Biochemist: How does an antibody grip a site where acidic side chains and an arginine surround a hydrophobic patch, beside glycine-rich loops offering mostly backbone?

The target is a DUF2171 domain-containing protein from Gemmatimonadota: MSHVFHPGHHALHGITVVLETHGAETFVGRFDSEDTEGVHMLDVGVHDGGAAVSKEEYIRRSAKFGIRADRKHLVVPKDAVARITPLGELGG

The starting Fv, with heavy (HC) and light (LC) chains each numbered sequentially, is: VH: QVQLVESGGGLIQPGGSLRLSCAASGFTFSSYRMSWVRQAPGKGLEWVSVIYANGNTYYADSVKGRFTISRDNSKNTLYLQMNSLRAEDTAVYYCARLPSPTNKDAYWGQGTLVTVSS VL: QSALTQPPSASGSPGQSVTISCTGTSSDVRYLGGVSWYQQHPGKAPKLMIYEASERPSGVPDRFSGSKSGNTASLTVSGLQAEDEADYYCSSKNLITSKLVFGGGTKLTVL

Folding the sequences together gives this model.
């Protein structure tokens, strides 16, 4: 039985997304691929769900001013992913 | 310089209660998540709890329902209320500011000993 | 199991390299990109040696290095020195529950 998905064929490849986890973190960065290890993201800004700046304000600032990456590369296990949304659909 | 100083440890009987304090200085306390980590004698490190800057809290399964983490940002102080104490809670308790995706430093206090024994 | 697995001990002679592994053993603990490594000498608080799997804080010698592959993170101590004799712990975060976990610890002995 082959793998279900190959990197580079994903519709979100190269798109800046907001990845919400089931935990406290939200990641904003470039969607690279999804494989058996999880979702691979590049140039990722991290919103700490307990930070004073709200998630909505963090997303708004990211859409307006760009992302200040906290991580160059990040792999998020599939079961930790609650939702993935293109940043352009959430700005404002 | 960053300092974390724990207090409130001591000897308590099983079923008792104890409150630990951690006085913080040298950084903007209100901006950081803060953790308690414990170490039983001769054993490894065990994460106990975290409180985030906005007050959200999370607990290890072994203490959930018995321990309560809190903070008073006006006093730069972290607390751990420990109820229904058990022998297995015997440990040195460390106050810590641990690395996060946005904060790459770690600072630990020297710890305070809690002994739960008949 | 929701724990990170480390070997209980490791050893080497002065000048050698030693590698300590840290393996996720639970589906709840799979985010190793944020792995930290701590050194603890007897009676002392832990000291951060590596964060984000491979980054060294200021003041940590470059003979300490970290890496990860799959569900396993590794700490390598090269050019082993007597003062490296200590306990070493890995730590990671569960991105589903937001709970932190430490590995069981590795006692490193310098022969």
């Amino acid at each position: 039985m082959s793998h279900v998905f190959h990197p580079g064929h994903h519709a979100l490849h190269g798109i800046t997304v907001v990845l919400e986890t089931h935990g406290a973190e939200t990641f904003v960065g470039r969607f690279d691929s999804e494989d058996t290890e999880g979702v691979h993201m590049l140039d990722v800004g991290v919103h700490d769900g307990g930070a004073a700046v709200s998630k909505e304000e963090y997303i708004r600032r990211s859409a307006k001013f760009g992302i200040r990456a906290d991580r160059k590369h990040l792999v998020v296990p599939k079961d930790a992913v609650a939702r993935i949304t293109p940043l352009g659909e959430l700005g404002g | 310089q960053v300092q974390l100083v724990e207090s409130g440890g001591g000897l308590i009987q099983p079923g008792g209660s104890l409150r630990l304090s951690c006085a913080a200085s040298g950084f903007t306390f209100s901006s950081y998540r803060m953790s308690w980590v414990r170490q039983a004698p001769g054993k490894g490190l065990e994460w106990v709890s975290v409180i985030y800057a906005n007050g959200n809290t999370y607990y290890a399964d072994s203490v959930k329902g018995r321990f309560t983490i809190s903070r008073d940002n006006s006093k730069n102080t972290l607390y751990l209320q420990m109820n229904s104490l058990r022998a297995e809670d015997t440990a040195v308790y460390y106050c810590a500011r641990l690395p996060s995706p946005t904060n790459k430093d770690a600072y630990w206090g020297q710890g305070t000993l809690v002994t739960v024994s008949s | 199991q929701s724990a990170l697995t480390q070997p209980p001990s490791a050893s080497g002679s002065p000048g050698q390299s030693v590698t300590i592994s840290c393996t996720g053993t639970s589906s709840d603990v799979r985010y190793l990109g944020g792995v930290s490594w701590y050194q603890q000498h007897p009676g002392k608080a832990p000291k951060l040696m590596i964060y984000e799997a491979s980054e060294r804080p200021s003041g940590v010698p470059d003979r300490f290095s970290g890496s990860k592959s799959g569900n396993t993170a590794s700490l390598t101590v090269s050019g082993l020195q007597a003062e490296d004799e200590a306990d070493y712990y890995c730590s990671s975060k569960n991105l589903i529950t937001s709970k932190l976990v430490f590995g069981g610890g590795t006692k490193l002995t310098v022969l």

Structural biologist: These structures and binding effects, however plausible, are computed rather than measured. Initially, HC Arg33 forms salt bridges with target Glu25 and Asp48, and LC Glu52 with target Arg71. Residues without a chain label belong to the target. Each mutant is compared with the parent sequence, the best design so far.

Biochemist: Is HC Pro101Gly + LC Lys99Ser beneficial, detrimental or neutral?

Structural biologist: Detrimental, by prediction. HC Pro101, in CDR-H3, rests against Val46, whereas glycine only grazes Val46 and Asp70, probably leaving hydrophobic surface uncovered. LC position 99 makes no lasting contact either way, but LC Arg30 loses Pro77 and Asp79.

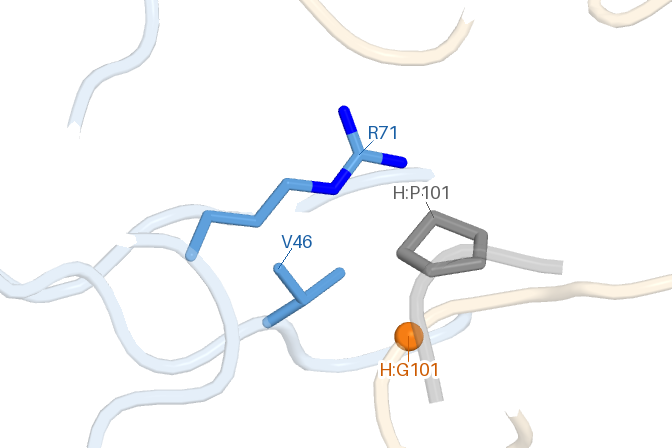
HC Pro101Gly near Val46 and Arg71, with the old side chain gray, the new orange and target residues blue. Here and below, any dashes link polar atoms that lie close in one sampled model; the text goes by what most predictions agree on, which may be fewer bonds.

Biochemist: What happens to binding with HC Asn56Arg + LC Ile96Ala?

Structural biologist: It probably improves, and this becomes the parent sequence. In CDR-H2, HC Asn56 hardly reaches Gly49, while the longer arginine lies against Ala24, as HC Tyr58 now does. In CDR-L3, LC Ala96 keeps Ala80 and gives up Asp79, perhaps sparing that carboxylate a greasy neighbor.

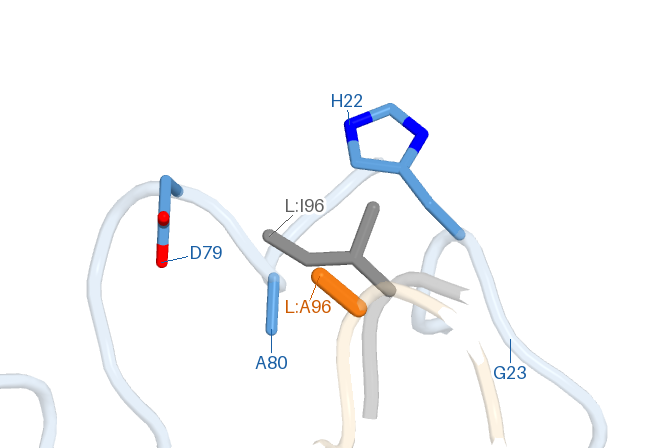
LC Ile96Ala near Asp79 and Ala80.

Biochemist: Does HC Pro101Arg + LC Ser98Met weaken binding?

Structural biologist: Yes, in the model. HC Arg101 adds Phe27, Leu74 and a salt bridge with Glu25, but the pose shifts: HC Arg33 loses Glu25, and HC Tyr52 and Tyr58 lose Ala24. The arginines may compete. LC Met98 replaces serine's hydrogen bond to the Ala24 backbone with simple packing.

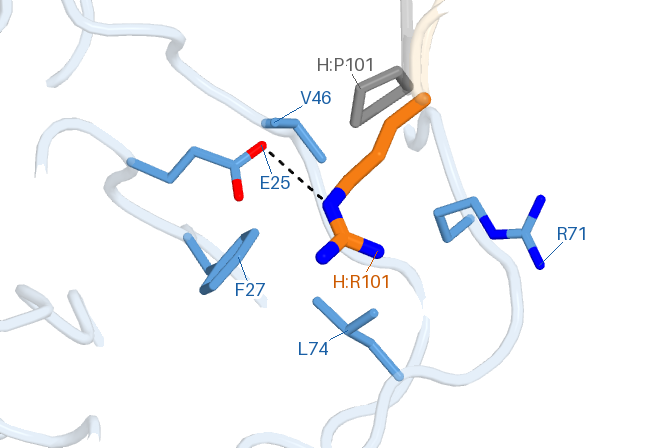
HC Pro101Arg near Glu25, Phe27, Val46 and Leu74.

Biochemist: How would you label HC Asn54Thr + LC Tyr31Gly + LC Gly33Asp?

Structural biologist: Predicted detrimental. HC Thr54 gains a hydrogen bond to the Gly49 backbone, but in CDR-L1, LC Gly31 abandons Pro77. LC Asp33 loses glycine's backbone bond to Arg71 and sits near Asp48, where repulsion is likely. Despite gains elsewhere, HC Arg33 loses Glu25.

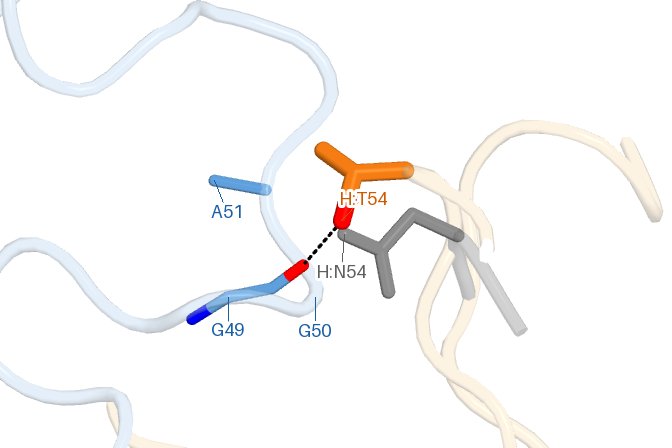
HC Asn54Thr near Gly49 and Gly50.

Biochemist: What does HC Pro101Met + HC Thr102Leu do?

Structural biologist: Predicted binding improves, giving a new parent sequence. Methionine covers Phe27 as well as Val46, and leucine settles against Val46 and Asp70, which threonine only brushes. Together they plausibly bury more of the hydrophobic patch without adding charge. LC Ser27 also gains a hydrogen bond to Asp79.

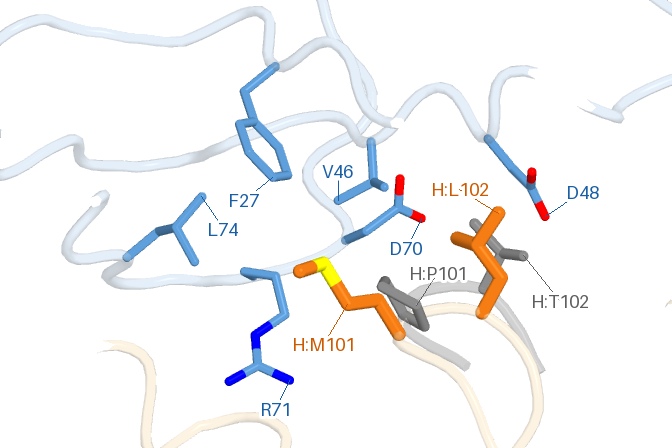
HC Pro101Met + HC Thr102Leu near Phe27, Val46 and Asp70.

Biochemist: Does HC Arg56Leu + HC Met101Ile + LC Ser27Asn weaken binding?

Structural biologist: It is predicted to. Isoleucine retains Phe27 and Val46, so the cost may lie elsewhere: HC Leu56 scarcely reaches Ala24, LC Asn27 drops the Asp79 hydrogen bond, and LC Ala96 loses a backbone bond to Gly23.

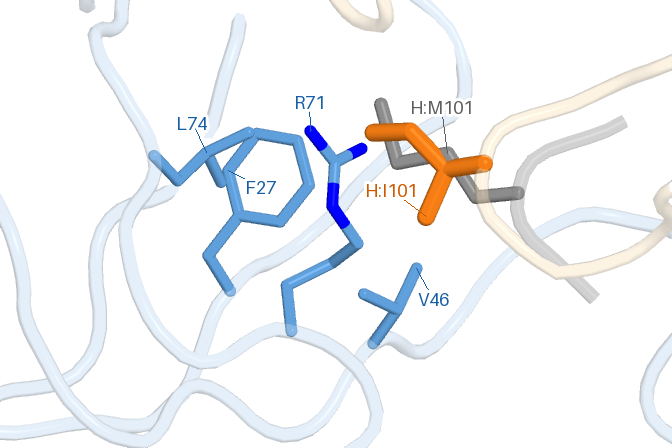
HC Met101Ile near Phe27 and Val46.

Biochemist: Which label fits HC Arg56Gln + LC Tyr31Phe + LC Glu52Arg?

Structural biologist: Detrimental, as computed. In CDR-L2, LC Arg52 turns the salt bridge with Arg71 into a meeting of positive charges, a likely penalty. HC Gln56 loosens from Ala24, LC Phe31 moves from Leu74 and Pro77 to Phe27, and HC Arg33 loses Asp48.

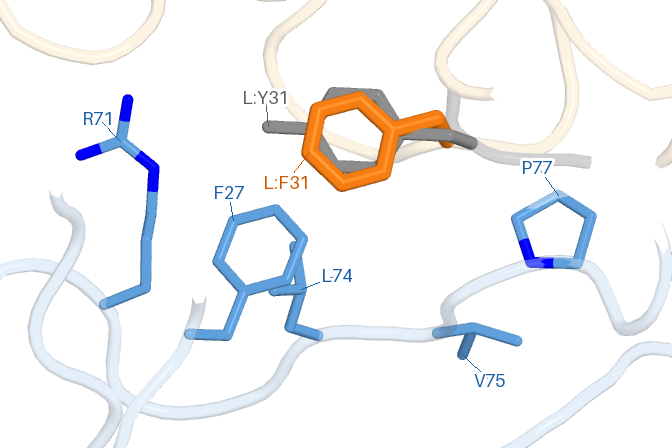
LC Tyr31Phe near Phe27, Leu74 and Pro77.

Biochemist: What happens with HC Tyr52Ser + LC Leu95Thr + LC Ala96Ser?

Structural biologist: Binding probably deteriorates sharply, and no reliable pose emerges. In the parent sequence, HC Tyr52 covers Ala24, Asp48 and Gly50, while LC Leu95 and Ala96 touch Phe27 and Ala80 respectively and both bond to the Gly23 backbone. Small polar replacements may sacrifice too much packing.

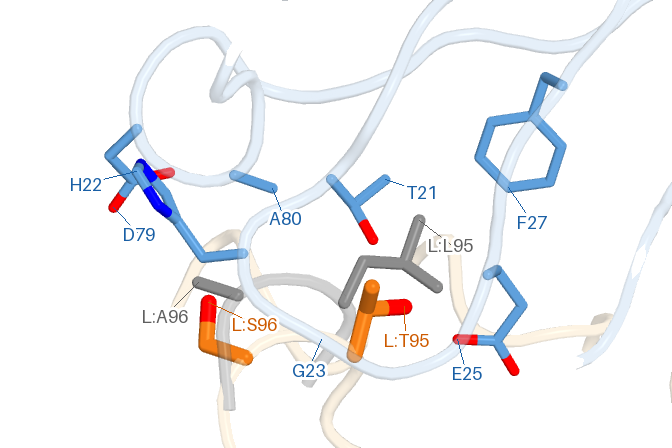
LC Leu95Thr + LC Ala96Ser near Gly23, Phe27 and Ala80.

Biochemist: Does HC Tyr52Leu + HC Lys104Glu + LC Lys93Tyr weaken binding?

Structural biologist: No, it is predicted to strengthen it, and the parent sequence takes all three edits. LC Tyr93 replaces lysine's salt bridge to Glu25 with a hydrogen bond and packing, which may suit a carboxylate already paired with HC Arg33. HC Leu52 keeps only Gly50, and HC position 104 has no stable contact before or after. No edit can be credited alone.

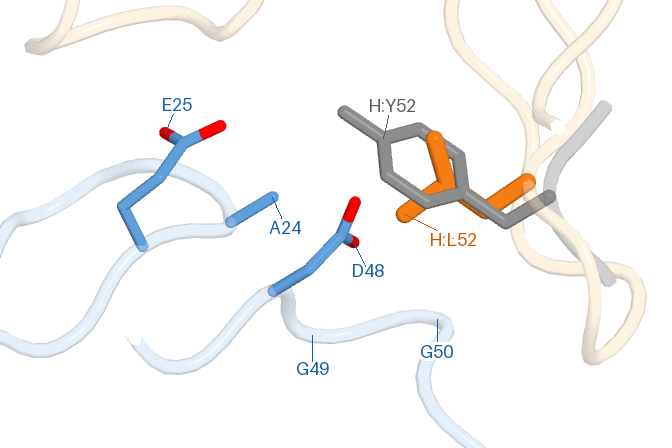
HC Tyr52Leu near Ala24, Asp48 and Gly50.

Biochemist: Is HC Asn54His + LC Ala96Leu beneficial, detrimental or neutral?

Structural biologist: Strongly detrimental by prediction, without a trustworthy pose. HC Asn54 hydrogen-bonds to the backbone at Gly49 and Gly50, and LC Ala96 sits against Ala80. Larger side chains might disturb either fit.

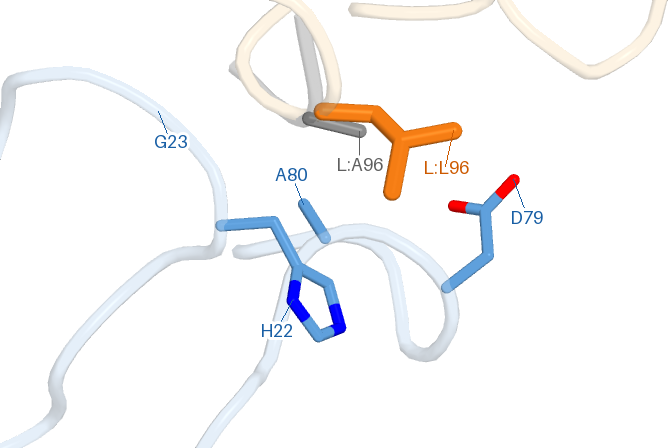
LC Ala96Leu near Gly23, Asp79 and Ala80.

Biochemist: How does binding respond to HC Leu52Ile + LC Ser27Gln + LC Ser98Arg?

Structural biologist: It probably falls steeply, and the pose is uncertain. HC Leu52 packs against Gly50, and LC Ser27 by now only skims Asp79. Arginine removes the LC Ser98 hydroxyl at the Ala24 backbone and may be too bulky there.

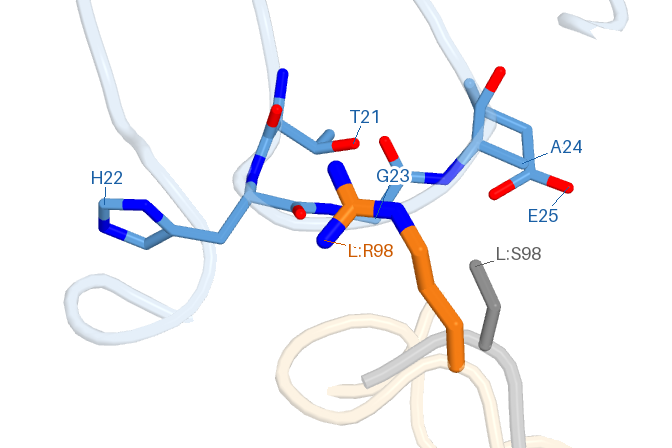
LC Ser98Arg near Gly23 and Ala24, with the mutant laid onto the earlier design's pose.

Biochemist: Does HC Met101Ser + HC Leu102Tyr weaken binding?

Structural biologist: Yes, greatly, in the prediction. Serine keeps Val46 but loses Phe27, and tyrosine leaves Val46 and Asp70 for Asp48. That probably uncovers much of the hydrophobic patch. HC Asn54 also stops packing against Gly50.

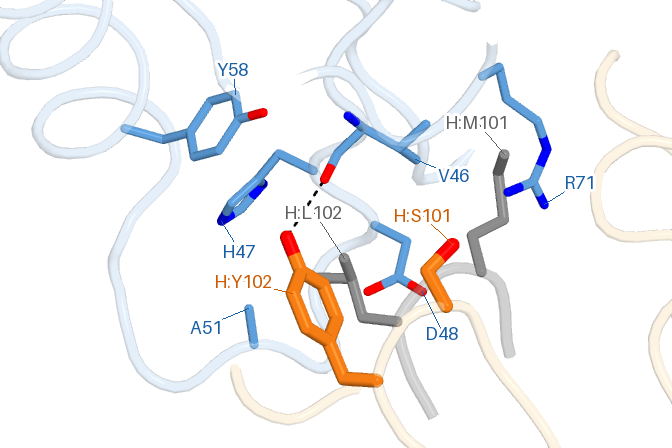
HC Met101Ser + HC Leu102Tyr near Val46 and Asp48, with the old binder laid onto the new pose.

Biochemist: Your label for HC Leu52Phe + HC Tyr58Asp + LC Ser27Val?

Structural biologist: Predicted strongly detrimental. Phenylalanine adds Ala24 and Asp48 to Gly50, much like the original tyrosine, and LC position 27 stays marginal. HC Asp58 is the likelier cause, losing the ring's contact with Ala24 and bringing negative charge toward an acidic site.

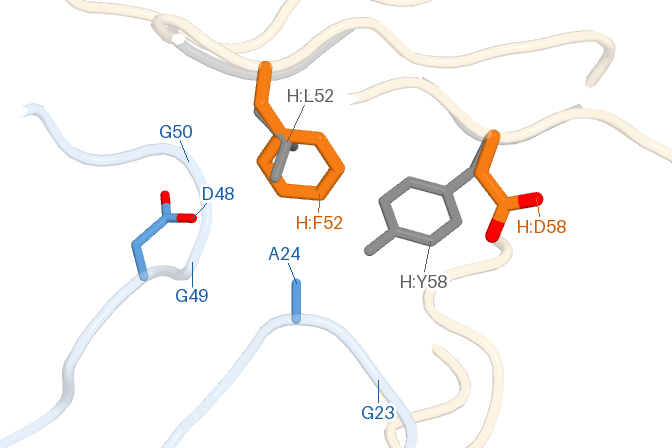
HC Leu52Phe + HC Tyr58Asp near Ala24, Asp48 and Gly50.

Biochemist: What happens with LC Ser27Met + LC Ser98Tyr?

Structural biologist: Binding probably deteriorates badly, with no dependable pose. LC Ser27 has little contact to lose, so I suspect the loss of LC Ser98's bond to Ala24. Every larger residue tried there accompanies a setback, though always alongside other edits.

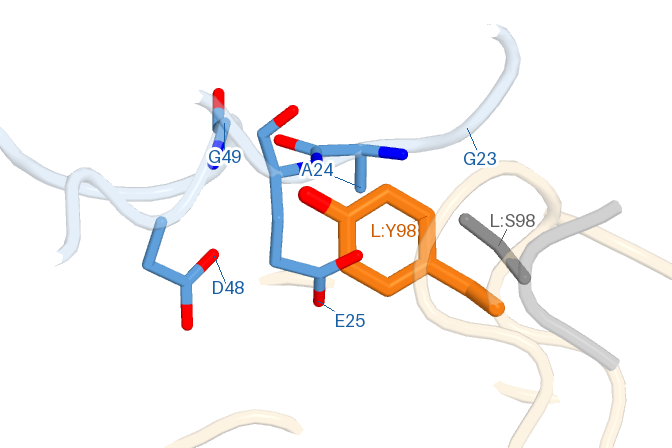
LC Ser98Tyr near Ala24 and Glu25, with the mutant laid onto the earlier design's pose.

Biochemist: Does HC Arg33Thr + LC Leu32Asn weaken binding?

Structural biologist: Yes, the predicted loss is large. In CDR-H1, short, neutral threonine forfeits the salt bridges to Glu25 and Asp48, the likely main cost. LC Asn32 gains a hydrogen bond to the His73 backbone where leucine has no steady partner, while LC Arg30 loses Pro77.

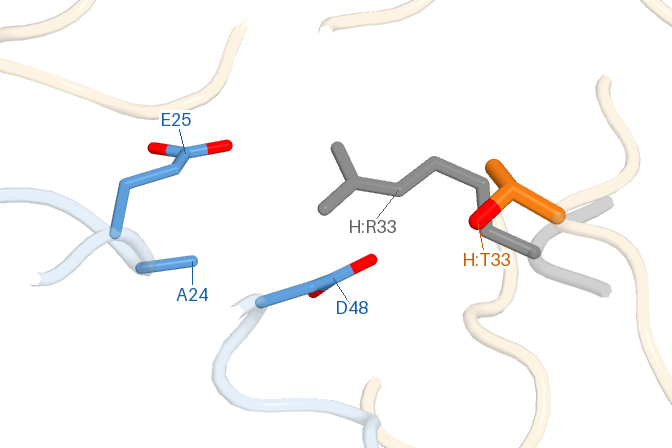
HC Arg33Thr near Glu25 and Asp48.

Biochemist: And the label for HC Leu102Phe + LC Ser27Asn + LC Ala96Val?

Structural biologist: Strongly detrimental, as modelled. Phenylalanine keeps Val46 but trades Asp70 for His47 and Asp48. LC Val96 adds Asp79, and LC Asn27 loses a faint contact with it. Nonpolar bulk beside carboxylates may be costly, but the contacts don't clearly explain so large a drop.

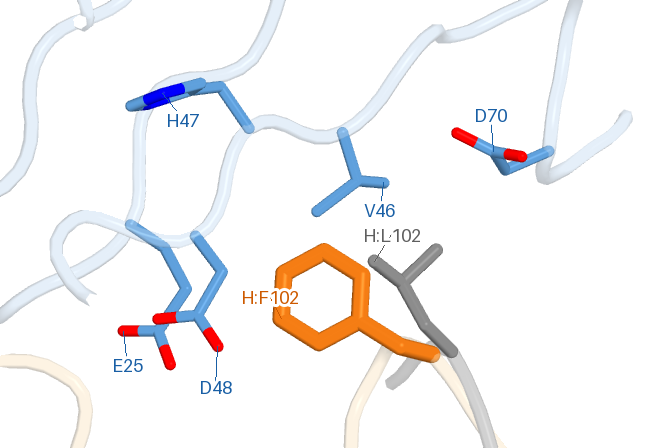
HC Leu102Phe near Val46, His47, Asp48 and Asp70.

Biochemist: Which design is best overall?

Structural biologist: The one carrying HC Tyr52Leu + HC Asn56Arg + HC Pro101Met + HC Thr102Leu + HC Lys104Glu + LC Lys93Tyr + LC Ile96Ala. It is predicted to bind far better than the start, with a confidently modelled interface.

Its sequence is: VH: QVQLVESGGGLIQPGGSLRLSCAASGFTFSSYRMSWVRQAPGKGLEWVSVILANGRTYYADSVKGRFTISRDNSKNTLYLQMNSLRAEDTAVYYCARLPSMLNEDAYWGQGTLVTVSS VL: QSALTQPPSASGSPGQSVTISCTGTSSDVRYLGGVSWYQQHPGKAPKLMIYEASERPSGVPDRFSGSKSGNTASLTVSGLQAEDEADYYCSSYNLATSKLVFGGGTKLTVL

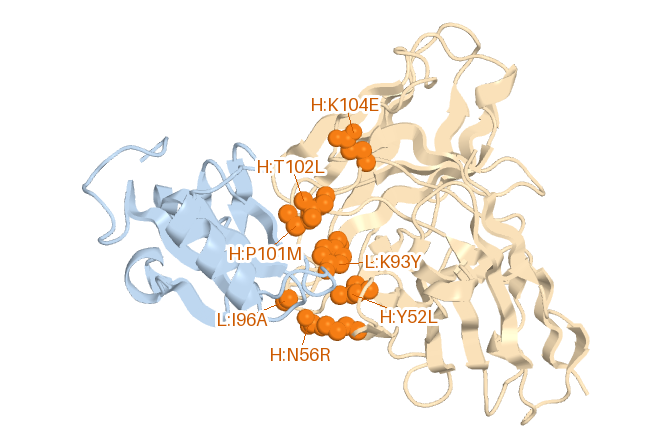
The whole final complex, with the target pale blue, the binder pale orange and side chains differing from the start as orange spheres.

Biochemist: So what does this target want from a binder?

Structural biologist: The predictions favor matched charges around a covered hydrophobic patch. HC Arg33 bridges Glu25 and Asp48, LC Tyr93 hydrogen-bonds to Glu25, and LC Glu52 pairs with Arg71. Aliphatic HC Met101, HC Leu102 and LC Leu95 cover Phe27 and Val46 between them. The loops favor HC Asn54 and LC Ser98 for backbone hydrogen bonds, HC Leu52 against Gly50, HC Tyr58 against Ala24, and a small LC Ala96 against Ala80.

Because edits come in groups, individual blame is inferred. Still, the predictions argue against like charges near Asp48 or Arg71, tiny or charged residues at HC 101, aromatic rings at HC 102, bulk at LC 96 or 98, and anything that breaks HC Arg33's salt bridges.